Scientist: The target is the toxin of the bacterial YafQ-DinJ toxin-antitoxin system.

Target sequence: MRTIRYTAQFKKDFKLAQRRGRNIKLFKEILTALANDQPLDVRYRDHALMGRYSGTRECHVQPDWLLIYRLTEEEVTLVRLGSHADLF

Starting nanobody: QVQLQESGGGLVQPGGSLRLSCAASGFTFSDIVMYWVRQAPEKGLEWVSTINLNGDRTYYKDSVKGRFTVSRDNAKNTLYLQMNSLKPEDAAQYYCAAIALDNGVIKFYRGQGTQVTVSS

In silico complex, binder last:
Amino acid sequence: MRTIRYTAQFKKDFKLAQRRGRNIKLFKEILTALANDQPLDVRYRDHALMGRYSGTRECHVQPDWLLIYRLTEEEVTLVRLGSHADLF
Amino acid sequence: QVQLQESGGGLVQPGGSLRLSCAASGFTFSDIVMYWVRQAPEKGLEWVSTINLNGDRTYYKDSVKGRFTVSRDNAKNTLYLQMNSLKPEDAAQYYCAAIALDNGVIKFYRGQGTQVTVSS
Repeated sequence: MRTIRYTAQFKKDFKLAQRRGRNIKLFKEILTALANDQPLDVRYRDHALMGRYSGTRECHVQPDWLLIYRLTEEEVTLVRLGSHADLF
Repeated sequence: QVQLQESGGGLVQPGGSLRLSCAASGFTFSDIVMYWVRQAPEKGLEWVSTINLNGDRTYYKDSVKGRFTVSRDNAKNTLYLQMNSLKPEDAAQYYCAAIALDNGVIKFYRGQGTQVTVSS
């Protein structure tokens, strides 16, 4: 199992997602998978990022609602949560 | 006051079956992704199975796929694990667990566990 950590910016991103009425329940399934080293369902389109987010991965909670995260063997760091426009 | 309490563990022979239960309180149970983890002696916690909010998506570690079935009864606030064709390597302390969002903070909950022993 991995420890979940989050950045200060992720916490702000999460509050914004709640204010915008995003369905936070959908996010819980992804968190459970990442914490437990459970394979992510292919529907979440998980992939590595390059460029300014190099060393992170992105998955799609929904089509325009993205989680950017970093993995080690021991930790998941939640980096950003938002739309393409918010994050890029 | 979240509480998770496992039951249904015991001693079985190889090839036997057990059904574990997990009684949950202090959540809105239907809003929670639930999962099972286990810990064998000298090993870390190992993920076994996950079930989503309504039970329409289930996931299994490859080594238990086809032998274990996770289910939930949201009316009874209860999570289940049906374990068939048990093997010695399945012997472990089994825990039910959940991730919740509480005041914008991610929290993990795990019960005290129930022991499964498989020996001839």

Colleague: Every structure and binding outcome here is computed, not measured.

Scientist: Numbering sequentially along each chain, should I expect changing binder phenylalanine 108 to lysine to leave binding intact, or alter it?

Colleague: Alter it, for the better, by prediction. In CDR3, Phe108 rests against target Ile4 and Ala35. Lysine keeps the Ile4 contact and hydrogen-bonds to the target's Arg2 backbone, which may suit its long stem and polar tip. Binder Ile99 and Ile106 also reach Ile4. This design becomes the parent.

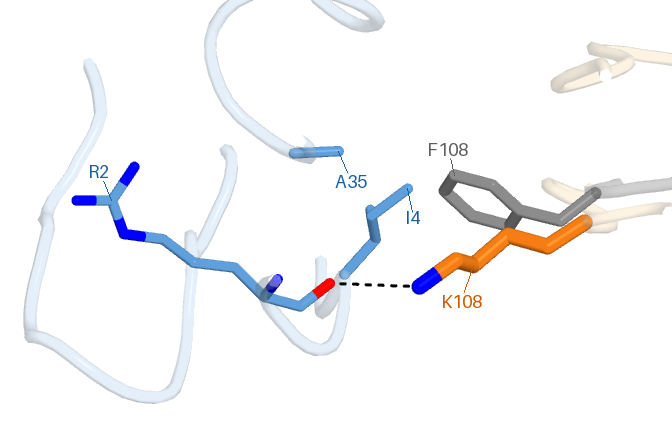
Phenylalanine 108 (gray) to lysine (orange), with target Arg2, Ile4 and Ala35 (blue). Dashes in these pictures mark polar contacts in a single prediction; the discussion ignores those that don't recur across predictions.

Scientist: Are asparagine 52 to lysine and isoleucine 99 to methionine likely to make the binder stickier?

Colleague: No, likely far less sticky. In the parent, CDR2's Asn52 hydrogen-bonds to target Glu29, and CDR3's Ile99 nestles against target Ile4 and Leu31. The variant cannot be placed reliably, so contacts don't explain the loss.

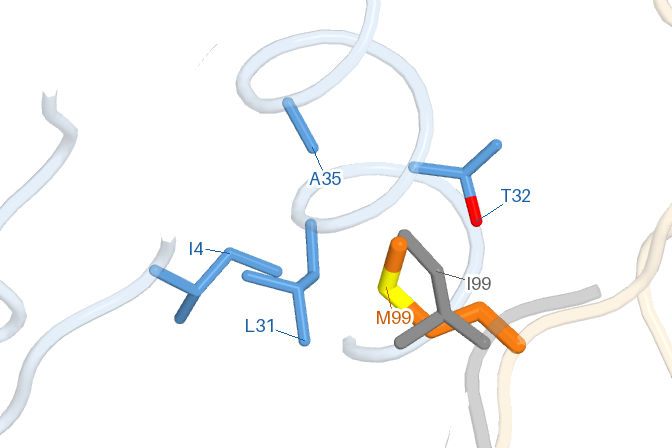
Isoleucine 99 to methionine, with target Ile4 and Leu31.

Scientist: What would you expect from tyrosine 35 to serine with leucine 101 to tyrosine?

Colleague: Expect roughly unchanged binding. In CDR1, Ser35 trades packing against target Thr32 and Asn36 for a hydrogen bond to Asn36. In CDR3, Tyr101 keeps target Phe14 but loses Phe27. The parent stays.

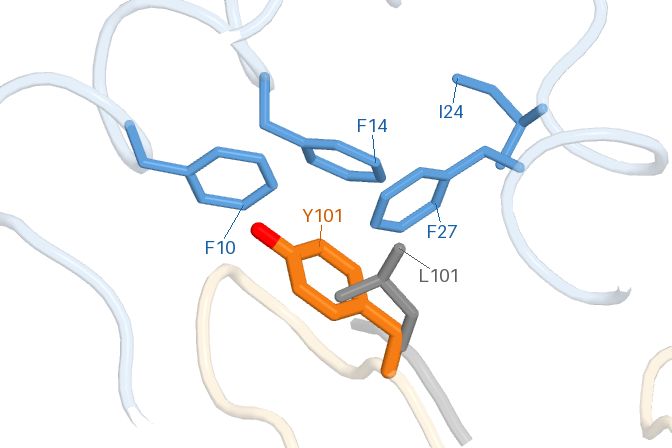
Leucine 101 to tyrosine, with target Phe14 and Phe27.

Scientist: Would leucine 101 to phenylalanine leave binding intact?

Colleague: Intact, by prediction. The ring keeps target Phe27 and exchanges Phe14 for Lys28 and Leu31, while binder Ile99 loses Leu31. This greasy patch seems to accept several large side chains.

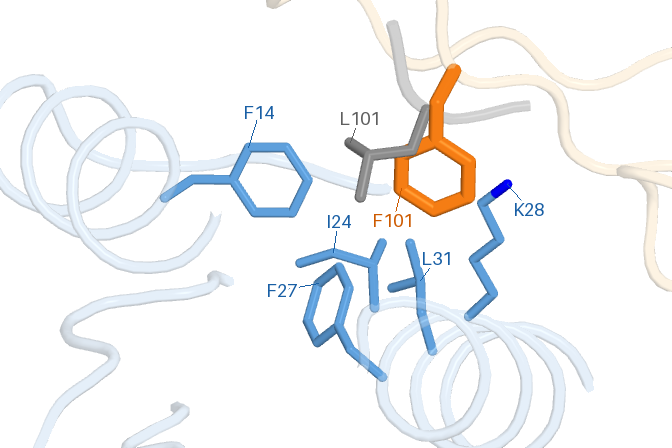
Leucine 101 to phenylalanine, with target Phe14, Phe27, Lys28 and Leu31.

Scientist: Would asparagine 52 to histidine and leucine 53 to tyrosine make it stickier?

Colleague: No, likely much less sticky. His52 still hydrogen-bonds to target Glu29, and Tyr53 adds a bond to the target's Lys25 backbone, though binder Val33 loses target Lys28. Those contacts hardly explain the drop; perhaps two rings crowd CDR2.

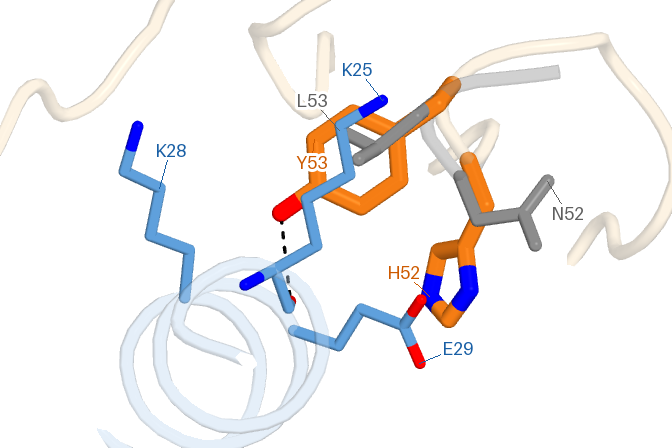
Leucine 53 to tyrosine and asparagine 52 to histidine, with target Lys25 and Glu29.

Scientist: What would you expect from threonine 50 to asparagine?

Colleague: Much weaker binding, probably. Both residues hydrogen-bond to target Gln38, but asparagine loses threonine's packing there, and binder Asn52 loses its bond to target Glu29. The compact, branched shape may matter at this CDR2 site.

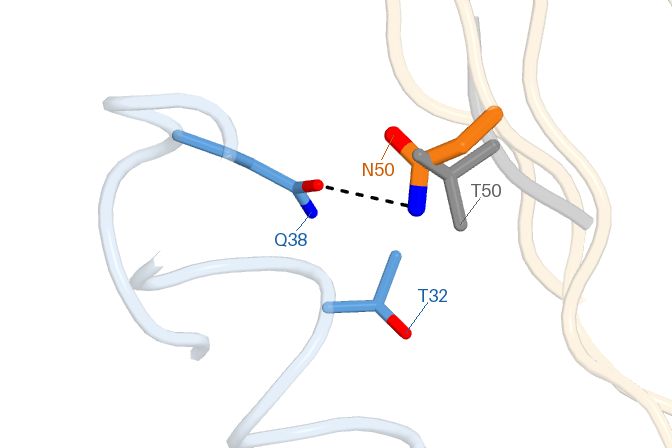
Threonine 50 to asparagine, with target Thr32 and Gln38.

Scientist: Should arginine 57 to glutamate with tyrosine 59 to glutamine change binding?

Colleague: Yes, greatly for the worse, by prediction. In CDR2, Arg57 pairs with target Glu29 while sitting near target Arg43. Glutamate pairs with Arg43 instead, but faces Glu29's like charge. Gln59 gives up tyrosine's hydrogen bond to target Asp41 and only grazes Gln38 and Pro39. Either substitution could be responsible.

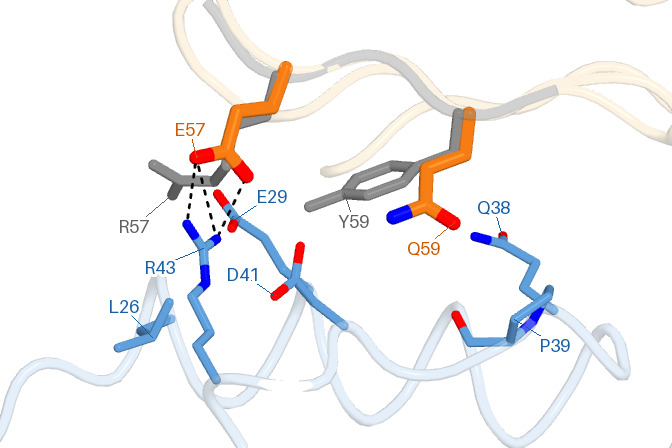
Arginine 57 to glutamate and tyrosine 59 to glutamine, with target Glu29, Gln38, Asp41 and Arg43.

Scientist: Is tyrosine 59 to leucine alone likely to make it stickier?

Colleague: No, likely far less sticky. Tyrosine lies against target Gln38 and bonds to Asp41, whereas leucine, shorter and without a hydroxyl, holds neither. Binder Leu45 also loses target Met1, and binder Asn52 its bond to Glu29, suggesting that tyrosine steadies the wider interface.

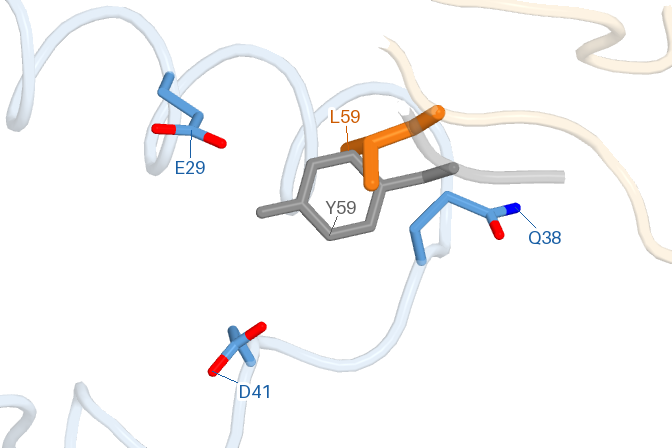
Tyrosine 59 to leucine, with target Gln38 and Asp41.

Scientist: What about tyrosine 35 to histidine, arginine 57 to lysine and isoleucine 106 to tyrosine together?

Colleague: Expect much weaker binding. The parent's Ile106, in CDR3, fits against target Ile4, Tyr6 and Leu31. Tyrosine might be too bulky there, but with three substitutions and no trustworthy model of the complex, the cause stays open.

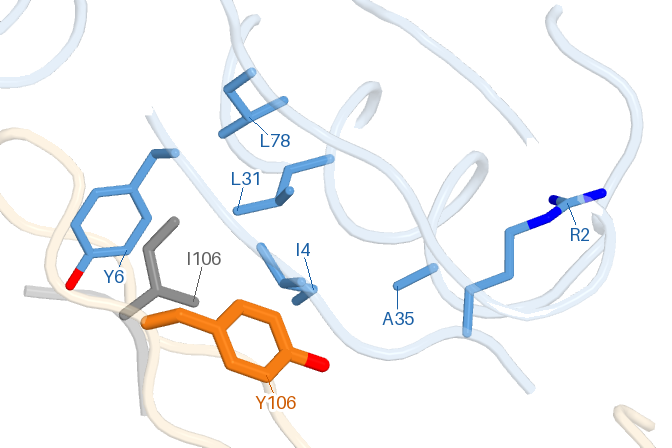
Isoleucine 106 to tyrosine, overlaid on the parent's pose, with target Ile4, Tyr6 and Leu31.

Scientist: Would arginine 57 to lysine by itself leave binding intact?

Colleague: No, predicted binding worsens. Lysine keeps the salt bridge to target Glu29 and remains near Arg43, so the contacts don't explain it. Positive charge alone is apparently not enough.

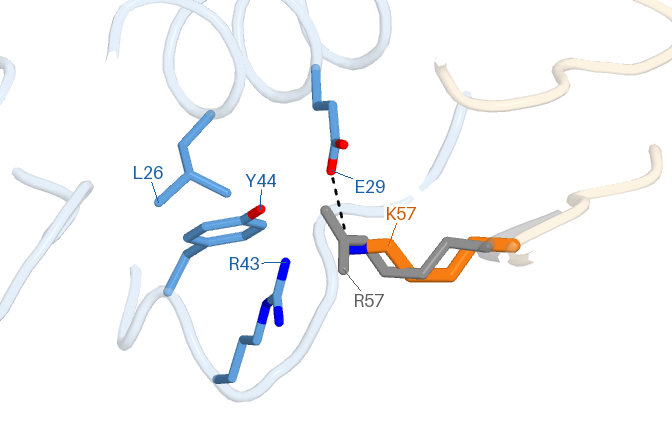
Arginine 57 to lysine, with target Glu29 and Arg43.

Scientist: Are isoleucine 32 to aspartate and leucine 53 to glutamine likely to make it stickier?

Colleague: Yes, likely stickier. CDR1's Ile32 has no lasting target contact, whereas aspartate forms a salt bridge with target Lys28. Gln53 preserves leucine's packing against target Lys25 and adds a hydrogen bond to its backbone. Polar partners plausibly suit these lysines, though neither substitution is isolated. Both enter the parent.

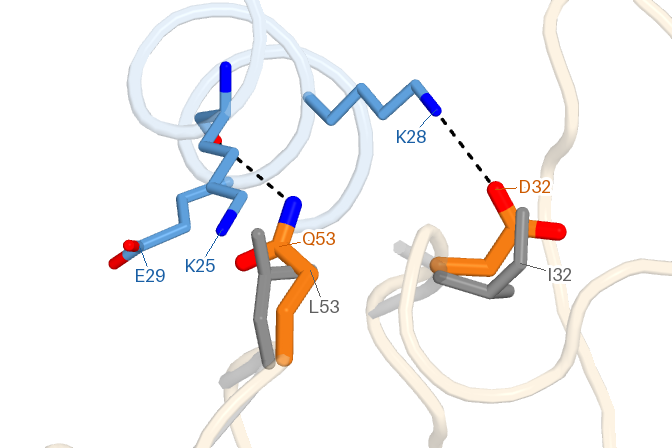
Leucine 53 to glutamine and isoleucine 32 to aspartate, with target Lys25 and Lys28.

Scientist: What would you expect from threonine 50 to arginine with isoleucine 99 to threonine?

Colleague: Far weaker binding, likely. Arg50 meets target Thr32 and Ala33 but abandons the Gln38 hydrogen bond, and the smaller Thr99 keeps target Leu31 but loses Ile4. Binder Leu45, Trp47 and Tyr59 also shed contacts, hinting at a disturbed fit.

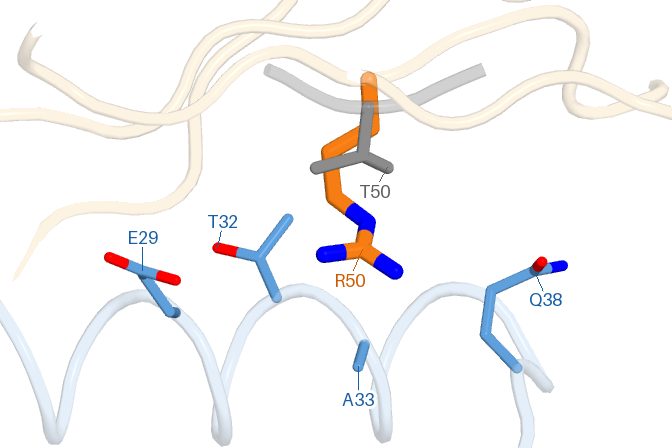
Threonine 50 to arginine, with target Thr32, Ala33 and Gln38.

Scientist: Should alanine 100 to leucine, valine 105 to arginine and lysine 108 to arginine change binding?

Colleague: Yes, for the better, by prediction. Arg108 retains lysine's contacts with target Arg2 and Ile4, rests against Ala35, and adds hydrogen bonds to the Ala35 backbone and to Asn36. Before and after, binder position 100 has no stable contact and 105 merely brushes target Tyr6. Arg108's multiple hydrogen-bond donors offer a plausible explanation, but its share is untested. All three CDR3 substitutions join the parent.

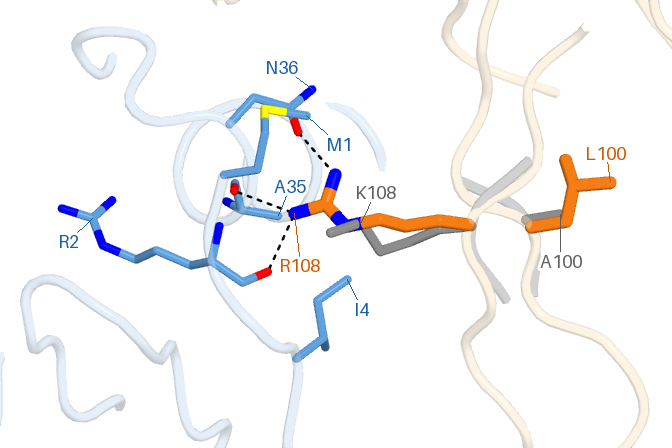
Lysine 108 to arginine and alanine 100 to leucine, with target Arg2, Ala35 and Asn36.

Scientist: Would valine 33 to proline, glutamine 53 to alanine and arginine 108 to tyrosine make it stickier?

Colleague: No, likely less sticky. In CDR1, Pro33 keeps target Lys28 but loses Glu29 and Thr32. Ala53 scarcely reaches target Lys25. Tyr108 bonds to the target backbone at Arg2 and Ile4 but releases Ala35 and Asn36. Any of these losses might contribute.

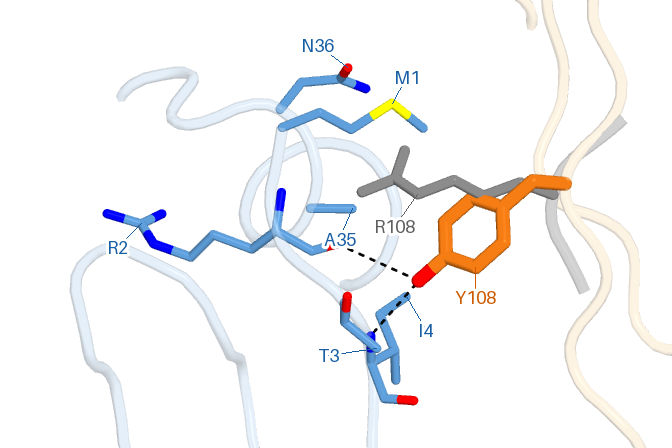
Arginine 108 to tyrosine, with target Arg2, Ile4, Ala35 and Asn36.

Scientist: What would tyrosine 35 to arginine with tyrosine 59 to alanine do?

Colleague: Expect much weaker binding. Arg35 loses target Thr32 and bonds to Asn36, while binder Arg108 loses its own Asn36 bond. Ala59 cannot reach target Asp41, echoing the leucine design at that position.

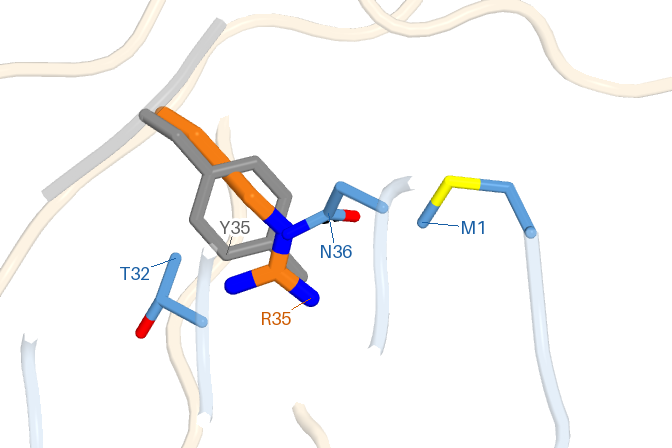
Tyrosine 35 to arginine, with target Thr32 and Asn36.

Scientist: Should glutamine 53 to alanine with asparagine 54 to aspartate leave binding intact?

Colleague: Intact, as modelled. Ala53 still touches target Lys25 but loses the backbone bond, while Asp54 gives a previously idle position a salt bridge to that lysine. The two may offset each other.

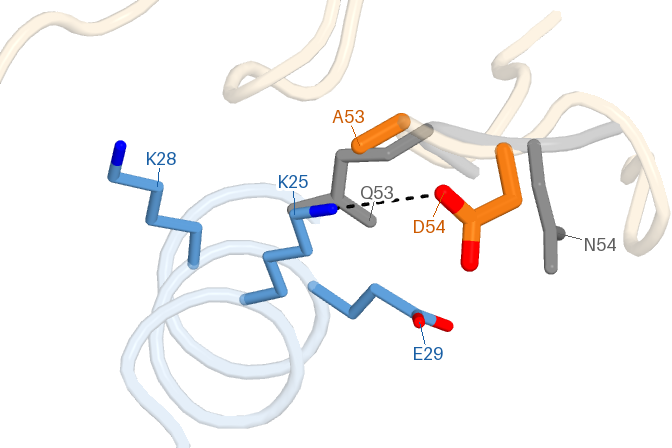
Glutamine 53 to alanine and asparagine 54 to aspartate, with target Lys25.

Scientist: Is aspartate 31 to glutamine likely to make it stickier?

Colleague: No, likely unchanged. This CDR1 residue bonds to target Lys28 through its own backbone, which glutamine can do equally well.

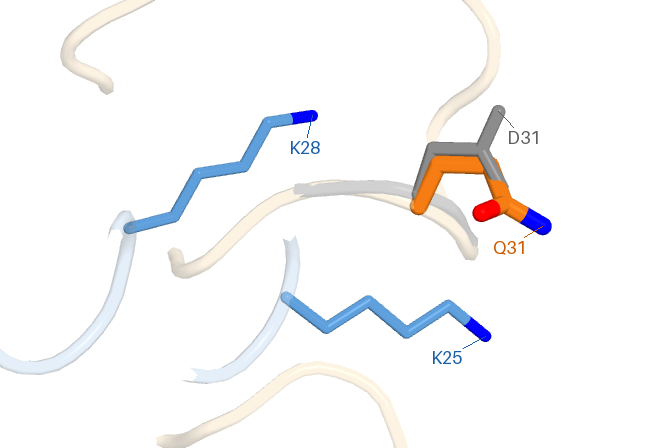
Aspartate 31 to glutamine, with target Lys25 and Lys28.

Scientist: What would you expect from aspartate 32 to glutamine, glutamine 53 to alanine and arginine 105 to glutamate?

Colleague: Expect about the same binding. Gln32 replaces the salt bridge to target Lys28 with a hydrogen bond, Ala53 loses its bond to target Lys25, and Glu105 only skims target Tyr6. New contacts may compensate, including binder Asp31 pairing with Lys25 and binder Asn52 bonding to target Glu29.

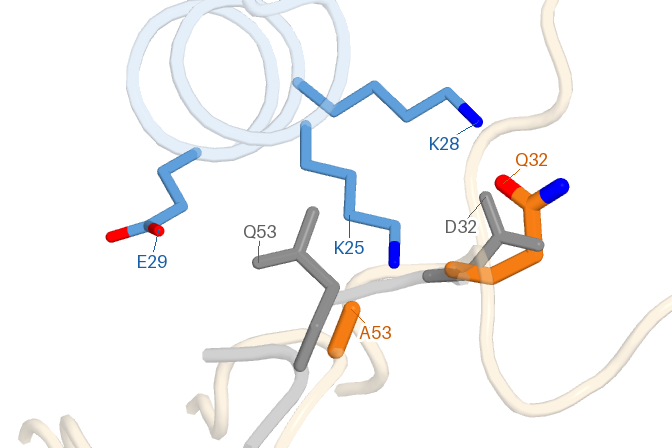
Glutamine 53 to alanine and aspartate 32 to glutamine, with target Lys25 and Lys28.

Scientist: Would tyrosine 35 to arginine, glutamine 53 to aspartate and leucine 101 to methionine change binding?

Colleague: Yes, much for the worse, by prediction. Arg35 again loses target Thr32, and Asp53 pairs with target Lys25 but approaches the like-charged Glu29. Met101 preserves leucine's contacts, so the other two are likelier causes.

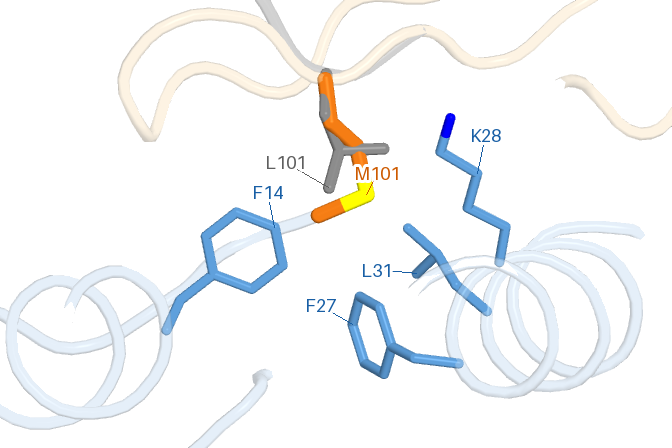
Leucine 101 to methionine, with target Phe14, Phe27 and Lys28.

Scientist: Which design is best overall?

Colleague: The one carrying Asp32, Gln53, Leu100, Arg105 and Arg108. It is predicted to bind far better than the starting nanobody, with a confidently modelled interface.

Its sequence: QVQLQESGGGLVQPGGSLRLSCAASGFTFSDDVMYWVRQAPEKGLEWVSTINQNGDRTYYKDSVKGRFTVSRDNAKNTLYLQMNSLKPEDAAQYYCAAILLDNGRIKRYRGQGTQVTVSS

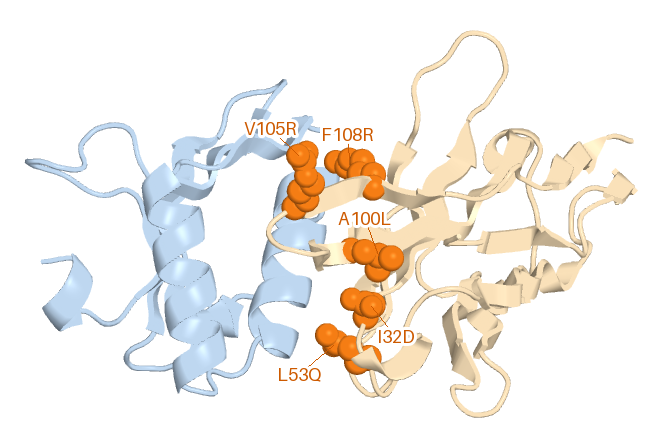
The final complex, with the target pale blue, the binder pale orange and substituted side chains as orange spheres.

Scientist: So what does this target want from a binder?

Colleague: In CDR3, the predictions favor hydrophobic Ile99 and Ile106 against target Ile4 and Leu31, a large side chain at 101 near Phe14 and Phe27, and a long hydrogen-bond donor such as arginine at 108, facing the target's backbone.

In CDR2, they favor compact Thr50 at target Gln38, Arg57 at Glu29, and Tyr59 spanning Gln38 and Asp41. Polar residues at binder positions 32 and 53 appear to suit target Lys28 and Lys25, while binder Val33 and Tyr35 cover the helix around Thr32. Binder positions 31 and 105 look permissive.

They disfavor replacing binder Thr50, Arg57 or Tyr59, even when a hydrogen bond or charge survives. Larger residues at 52 and arginine at 35 also look risky, though that evidence comes only from combined substitutions.